Tuning a nanobody against a Ruminococcus conserved domain protein

How does a binder grip a surface that is acidic, polar and greasy all at once? The site on this target, a conserved domain protein from Ruminococcus, is a loop and an adjoining helical stretch where glutamates lie among aromatic rings and small polar side chains. Covering the nonpolar parts is favorable, but polar groups that lose their water generally need new partners.

Target sequence: MCRKAGIKADRFTAALAKAVRGYEEVPISEIKRRIEAGEFILQGNITDGEVLKRLLSLYGKFTAEGLECQLYAGDEPCEVQYFKNLLESYKETEEWTEYIMDIEARENDEE

Starting nanobody: QGQLVESGGGLVQPGGSLRLSCADAGDSFRFYNMAWYRQAPGKERELVARILVPGFPRYADFVKGRFTISRDNAKSTLYLQMNSLKPEDTAMYYCARIPNLETGEKYWGQGTRVTVSA

This is the structural model for those sequences.
Amino acid sequence: MCRKAGIKADRFTAALAKAVRGYEEVPISEIKRRIEAGEFILQGNITDGEVLKRLLSLYGKFTAEGLECQLYAGDEPCEVQYFKNLLESYKETEEWTEYIMDIEARENDEE
Amino acid sequence: QGQLVESGGGLVQPGGSLRLSCADAGDSFRFYNMAWYRQAPGKERELVARILVPGFPRYADFVKGRFTISRDNAKSTLYLQMNSLKPEDTAMYYCARIPNLETGEKYWGQGTRVTVSA
Repeated sequence: MCRKAGIKADRFTAALAKAVRGYEEVPISEIKRRIEAGEFILQGNITDGEVLKRLLSLYGKFTAEGLECQLYAGDEPCEVQYFKNLLESYKETEEWTEYIMDIEARENDEE
Repeated sequence: QGQLVESGGGLVQPGGSLRLSCADAGDSFRFYNMAWYRQAPGKERELVARILVPGFPRYADFVKGRFTISRDNAKSTLYLQMNSLKPEDTAMYYCARIPNLETGEKYWGQGTRVTVSA
């Protein structure tokens, strides 16, 4: 069971700090501290699709910059594909719920 | 990617129960969507149940209420609990790993036979 998703990186760069500050209002010195301490640079609830999208975006930017980085589900390292699968799973569940609600609304209108 | 090995099939009377297991020898089981399919003689293979990460089950319409799909990530094992079995459930049951829903690619086990007969 994993409640948090997060990302770590191997070193601080200005590009890394800029990318993180696009999602979180945080001092550059705090970002550097997190990296040097081996802490998560950005983290959030793994059931929050927006958190997963942010982490995937950071992963893409970090790897494009030549940084070594790692996604986590809780304390366990995980692959990019796992977050993509989670997003697809959440999207499919949401769409099915909305479909059922729409059908029920139409049946009520026809009364 | 590890081999998928199904077990737990057998002969059972109508109304009976069976629990199918599928052991995934790989080390990334918990990251993948998994499914059970079945194939009756002379018919096409059909979806029985799917469990999407992290653990969201979905069932074919014919299963509703009788079967339960579940997974144990610590044991890298997928399950199908089958209750209230009918002769129509007679089939070879296959475990499938679905690495990426978008591609539809599936990795299959060899199957386990379920026979429901008086």

Every effect on binding described here, like every structure, is predicted by computation and has not been measured. Residues are numbered sequentially along each chain, without an antibody numbering scheme. Each variant is compared with the reference, the best design up to that point, which at first is the starting nanobody.

1. Q: The binder's Arg50, in CDR2, forms a salt bridge with the target's Glu92. What does R50N do? A: The edit is predicted to be harmless but no help, and it is not kept. Asn50 has no lasting contact with the target, while the binder's Arg58 takes up a salt bridge with Glu92. That substitute pairing probably covers the loss.

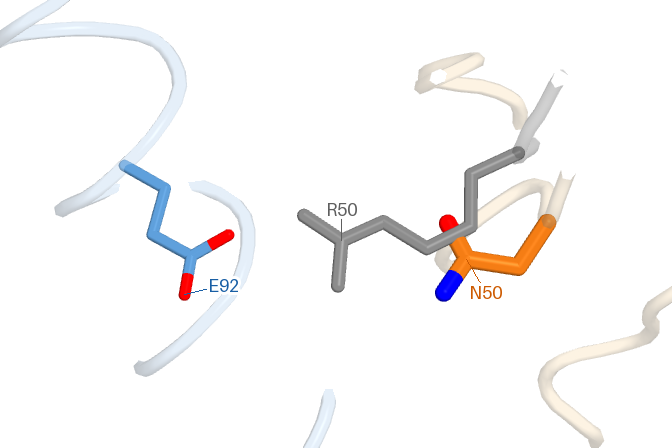
R50N beside the target's Glu92, with the old side chain in gray, the new one in orange and the target in blue. In every panel, a dashed line is a polar contact in that particular model; a bond that most other predictions lack is treated as absent in the text.

2. Q: Asn33, in the binder's CDR1, only grazes the target's Asn85. How does N33D fare? A: It scores far below the reference and is dropped. The variant cannot be placed reliably on the target, so its contacts are unknown. One reading is that this spot needs a small, neutral amide, and aspartate offers the shape without the hydrogen bond donor or the neutrality.

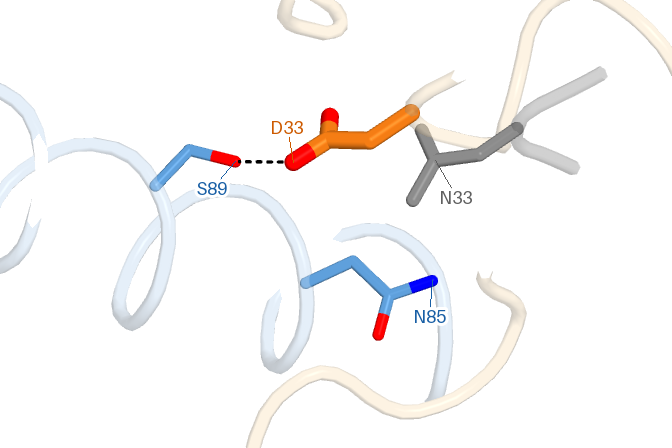
N33D with the target's Asn85 and Ser89.

3. Q: The binder's Val53, in CDR2, rests against the target's Tyr82, Asn85 and Leu86 and makes a backbone hydrogen bond to Ser89. What comes of V53Y? A: A large loss is predicted, so valine stays. No dependable binding geometry emerges. The surrounding helix residues plausibly form a snug seat for a compact nonpolar group, which tyrosine would not fit.

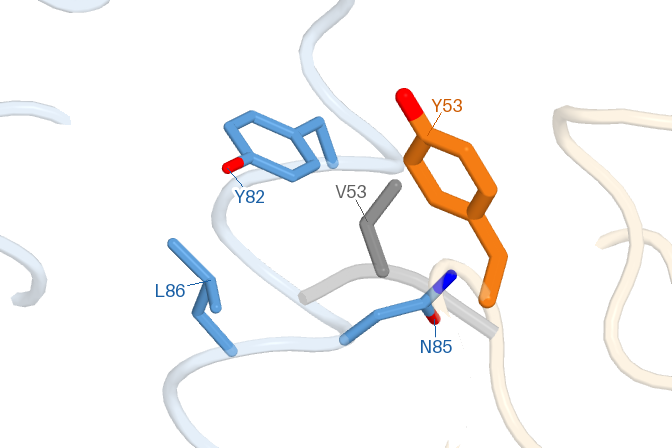
V53Y among the target's Tyr82, Asn85 and Leu86.

4. Q: What about R58Y, at a binder CDR2 arginine that has only slight contact with the target's Thr93? A: This variant is expected to be a much weaker binder and is set aside. Its placement is too uncertain to show why, though giving up a positive charge near an acidic surface may contribute.

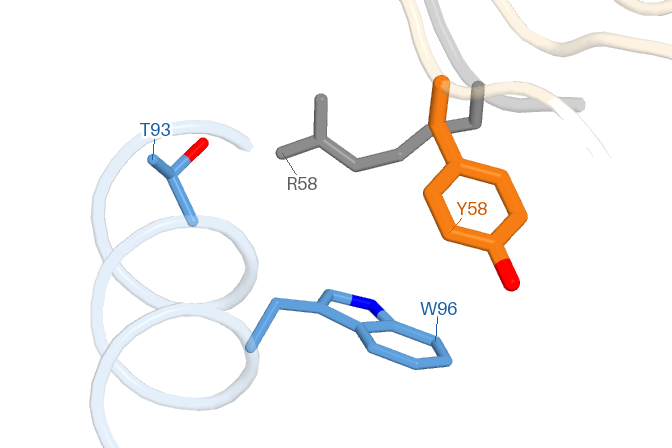
R58Y near the target's Thr93 and Trp96.

5. Q: Pro54, in the binder's CDR2, brushes the target's Tyr82 and Leu86. What is the effect of P54I? A: The edit is predicted to stabilize the complex, and this variant becomes the reference. Ile54 settles against the target's Ser89, although the binder's Val53 loses its backbone hydrogen bond to that serine. The added packing seems to outweigh the lost bond, and removing the proline ring may also let the loop adjust.

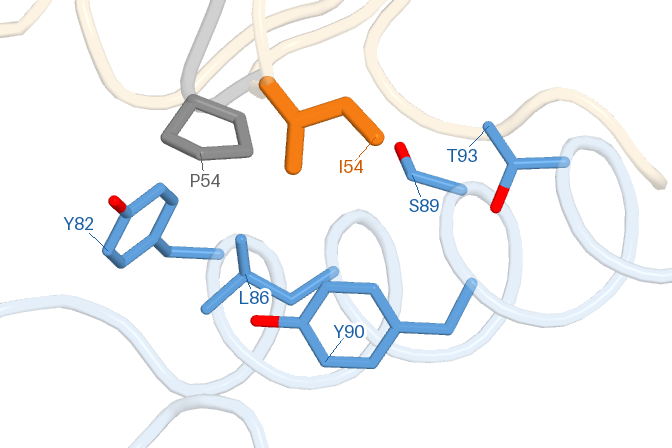
P54I with the target's Tyr82, Leu86, Ser89, Tyr90 and Thr93.

6. Q: The binder's Arg30, in CDR1, lies along Glu76 in the target's loop and forms a salt bridge with it. How does R30Y compare? A: It is predicted to be very harmful, and arginine is retained. There is no trustworthy model of the new contacts. Tyrosine cannot supply a positive charge, so the missing ion pair is a likely cause.

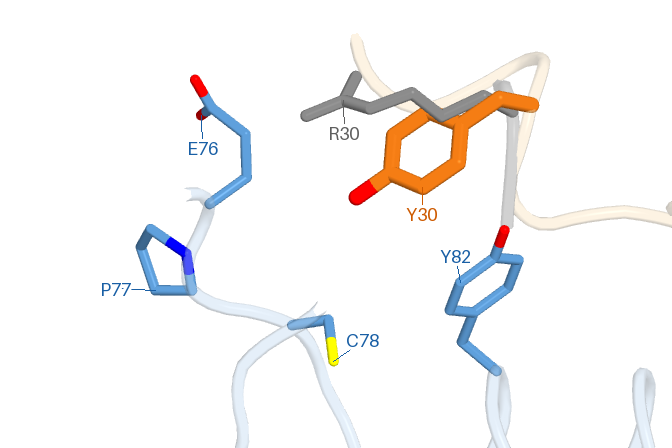
R30Y beside the target's Glu76, Pro77, Cys78 and Tyr82.

7. Q: In the current reference, the binder's Asn33 lightly contacts the target's Asn85 and Ser89. What happens with N33E? A: The result is a predicted loss, and the edit is discarded. Glu33 sits close to the like charge of the target's Glu92. In the binder's CDR3, Asn100 gains a hydrogen bond to the target's Gln81, and Leu101 gains packing and a backbone hydrogen bond with Asn85. Meanwhile, the binder's Tyr32 loses its hydrogen bond to the target's Glu79, and Leu52 comes away from Ser89. Replacing the small neutral amide appears to unsettle the fit, with repulsion probably adding to the cost here.

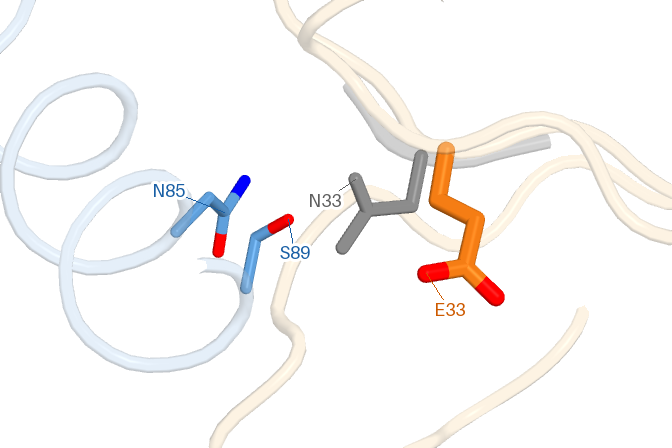
N33E with the target's Asn85 and Ser89.

8. Q: V53T swaps a methyl for a hydroxyl where the binder's Val53 meets the target's Tyr82, Asn85 and Leu86. Where does it rank? A: It scores far below the reference, which stands. No reliable complex is obtained. Because threonine is nearly the shape of valine, the result suggests that this seat requires nonpolar character as well as a suitable size.

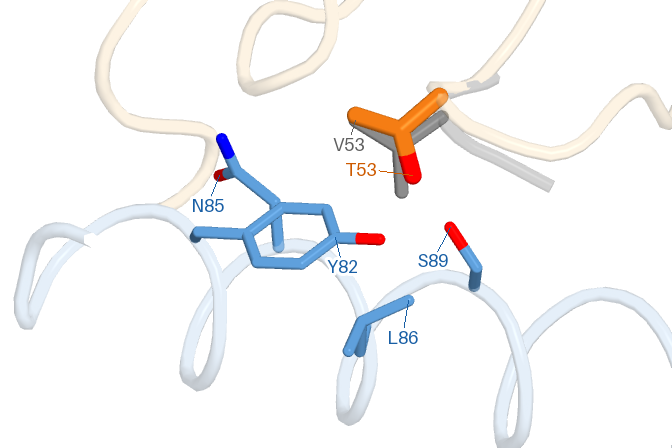
V53T, laid onto the reference's pose, with the target's Tyr82, Asn85, Leu86 and Ser89.

9. Q: What does N33P do at the binder asparagine that skims the target's Asn85 and Ser89? A: It is predicted to destabilize the complex severely and is not carried forward. The binding geometry is left unresolved. Proline removes the side-chain amide and the backbone NH and restricts the chain, any of which could disturb the end of CDR1.

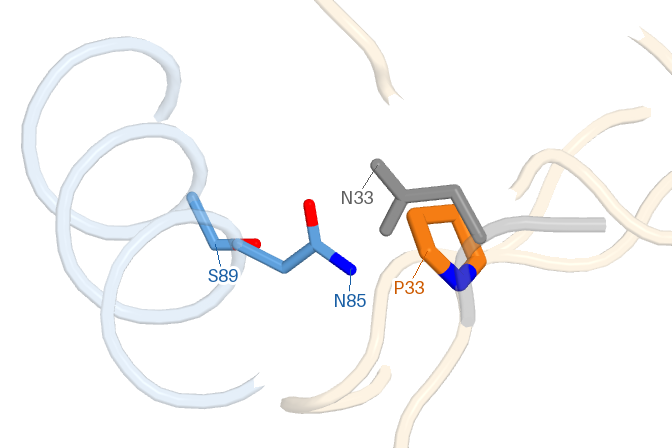
N33P near the target's Asn85 and Ser89.

10. Q: V53W puts an indole where the binder's valine nestles against the target's Tyr82, Asn85 and Leu86. What follows? A: A much weaker binder is expected, so the reference is unchanged. The variant has no credible placement. As with tyrosine, a large ring probably cannot occupy a space suited to valine.

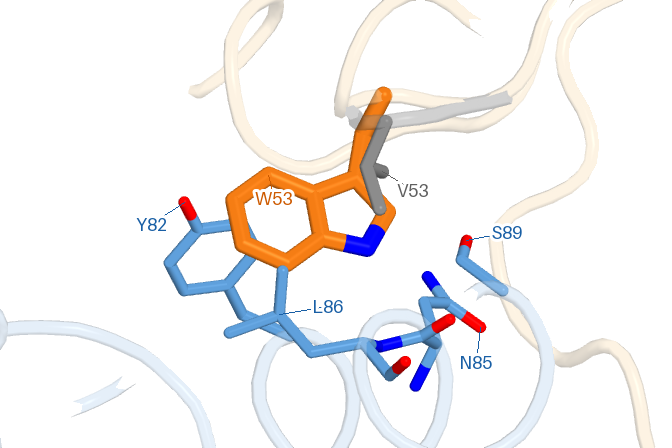
V53W, superimposed on the reference's pose, with the target's Tyr82, Asn85, Leu86 and Ser89.

11. Q: Glu102, in the binder's CDR3, lies near another negative charge, the target's Glu88. How does E102T fare? A: It scores about level with the reference and is not adopted. Thr102 makes only a glancing contact with Glu88, and the binder's Asn100 stops resting on the target's Gln81. Relief from repulsion may be offset by that loss, or water may already screen the charges.

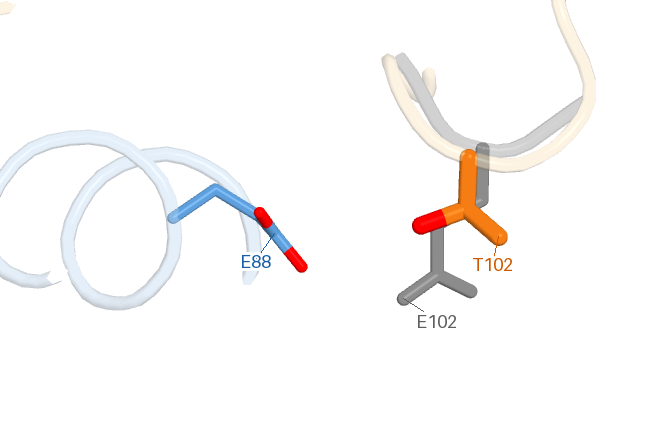
E102T beside the target's Glu88.

12. Q: N33K brings a positive charge to the binder position that lightly meets the target's Asn85 and Ser89. What is the outcome? A: The predicted loss is large, and asparagine remains. Contacts cannot be assigned with confidence. Since both acids, proline and lysine all do worse, the position seems to favor asparagine's size and neutral amide, however acidic the wider surface is.

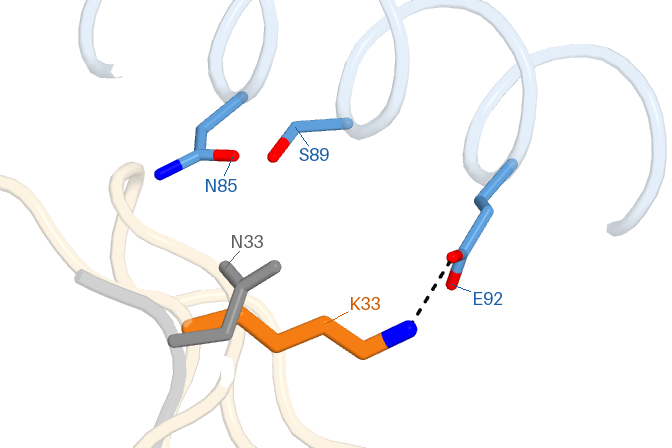
N33K with the target's Asn85, Ser89 and Glu92.

13. Q: Ser28, in the binder's CDR1, is just within reach of the target's Glu79. What does S28T change? A: Neither gain nor loss is predicted, and serine is kept. Thr28 makes no persistent target contact, and the binder's Asn100 loses its packing with the target's Gln81. The position is probably too peripheral for an extra methyl to matter.

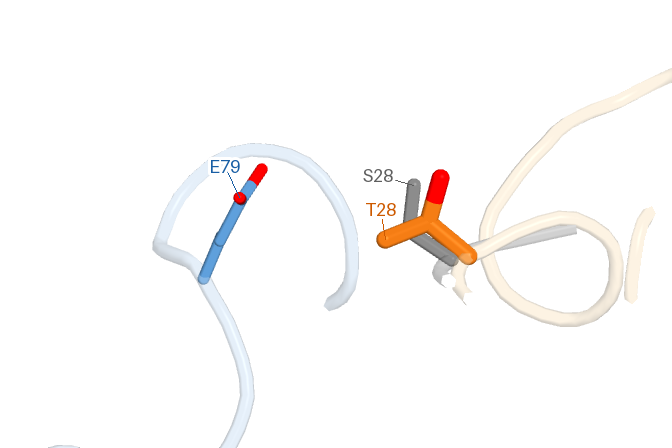
S28T near the target's Glu79.

14. Q: The binder's Tyr32, in CDR1, hydrogen bonds to the target's Glu79. What about Y32H? A: It is predicted to be harmless, with no advantage, so the reference holds. His32 only brushes the target's Asn85, and the binder's Arg30 no longer lies closely along Glu76. The tyrosine's hydrogen bond appears dispensable, perhaps because water can take its place.

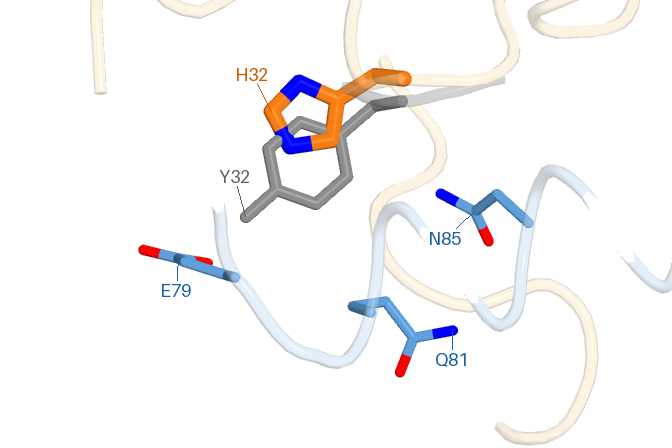
Y32H with the target's Glu79, Gln81 and Asn85.

15. Q: V53M offers a flexible nonpolar chain in place of the binder valine that contacts the target's Tyr82, Asn85 and Leu86. How does it do? A: It is predicted to destabilize the complex greatly and is rejected. No convincing arrangement of the partners is found. Taken with tyrosine, threonine and tryptophan, this suggests that the side chain must be both compact and nonpolar.

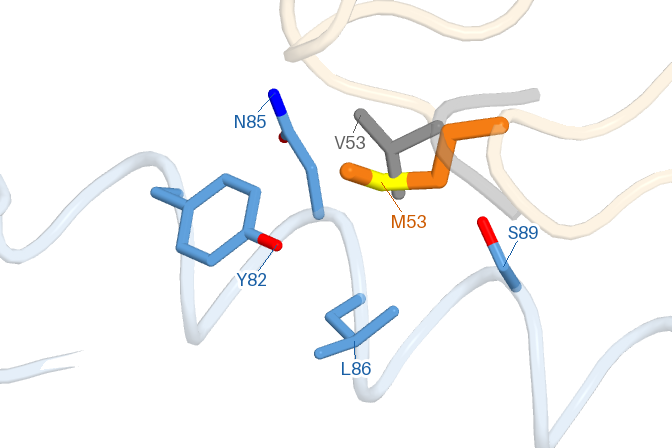
V53M, overlaid on the reference's pose, with the target's Tyr82, Asn85, Leu86 and Ser89.

16. Q: Leu52, in the binder's CDR2, leans on the target's Ser89 and Glu92. What comes of L52N? A: This variant is expected to be a stronger binder and becomes the reference, with P54I retained. Asn52 stays against Ser89 and adds a hydrogen bond to Glu92. An amide likely suits these polar neighbors better than leucine, which covers them without offering a bonding partner.

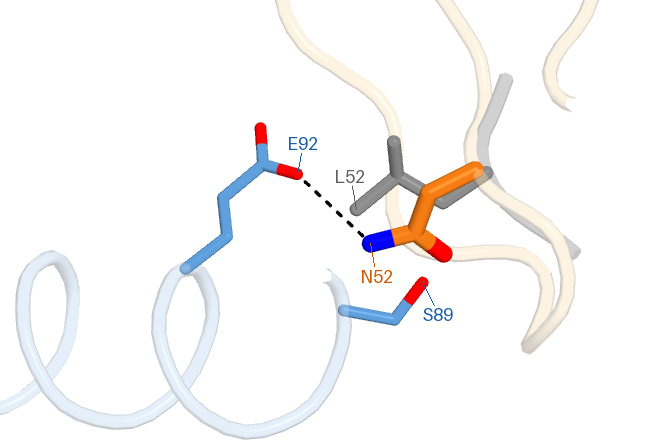
L52N beside the target's Ser89 and Glu92.

17. Q: Pro99, in the binder's CDR3, makes backbone hydrogen bonds to the target's Gln81 and Asn85. What is the effect of P99Q? A: The edit is predicted to be helpful and is kept. Gln99 itself has only faint contact with Gln81, but the binder's Phe31 gains packing against the target's Glu76, as Leu101 does against Glu88. The local contacts do not explain the gain; a less constrained CDR3 may let the nanobody seat itself better.

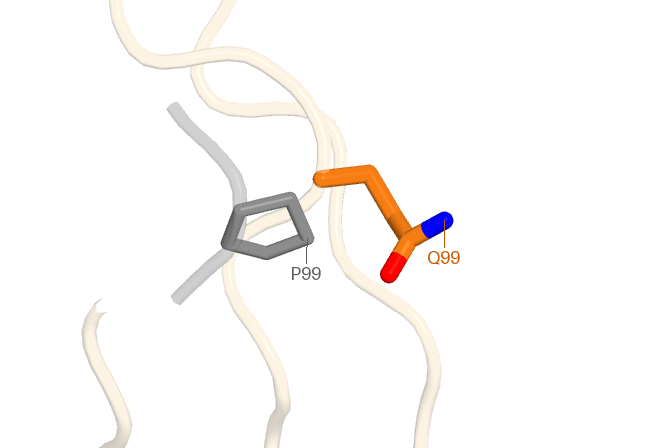
P99Q, with no target residue close enough to be drawn.

The best design overall is L52N+P54I+P99Q. It scores far above the starting nanobody, and its interface is predicted with moderate confidence.

Final sequence: QGQLVESGGGLVQPGGSLRLSCADAGDSFRFYNMAWYRQAPGKERELVARINVIGFPRYADFVKGRFTISRDNAKSTLYLQMNSLKPEDTAMYYCARIQNLETGEKYWGQGTRVTVSA

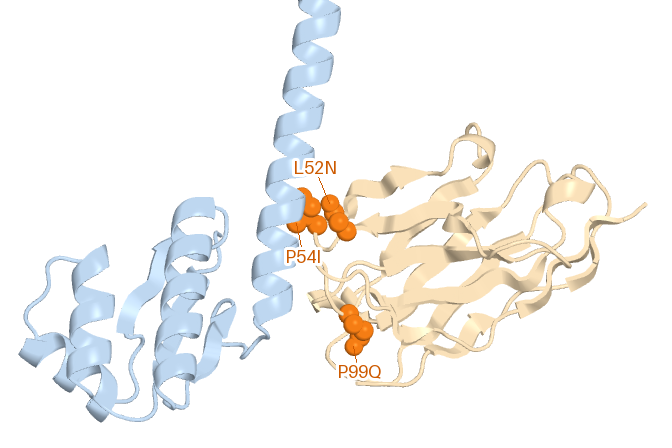
The whole final complex, with the target in pale blue, the binder in pale orange and the side chains that differ from the start as orange spheres.

What does this target want from a binder? The predictions favor nonpolar packing along the helix. The binder's Val53 sits against the target's Tyr82, Asn85 and Leu86, Ile54 against Ser89 and Tyr90, and Phe56 against Trp96. The binder's Phe31 spans the target's Glu76, Cys78 and Tyr82 and makes a backbone hydrogen bond to Asn85, while Leu101 rests on Glu88. Phe31, Phe56 and Leu101 are never edited, so their importance is inferred from contacts alone.

Around this packing, the predictions favor partners for the target's glutamates: the binder's Arg30 for Glu76, and Arg58 and the amide of Asn52 for Glu92. They also prefer asparagine at binder position 33 and glutamine over proline at 99. Binder positions 28, 32, 50 and 102 each tolerate the one alternative tried. The changes predicted to be worth avoiding are tyrosine in place of Arg30 or Arg58, a charge or proline at 33, and a larger or more polar side chain at 53.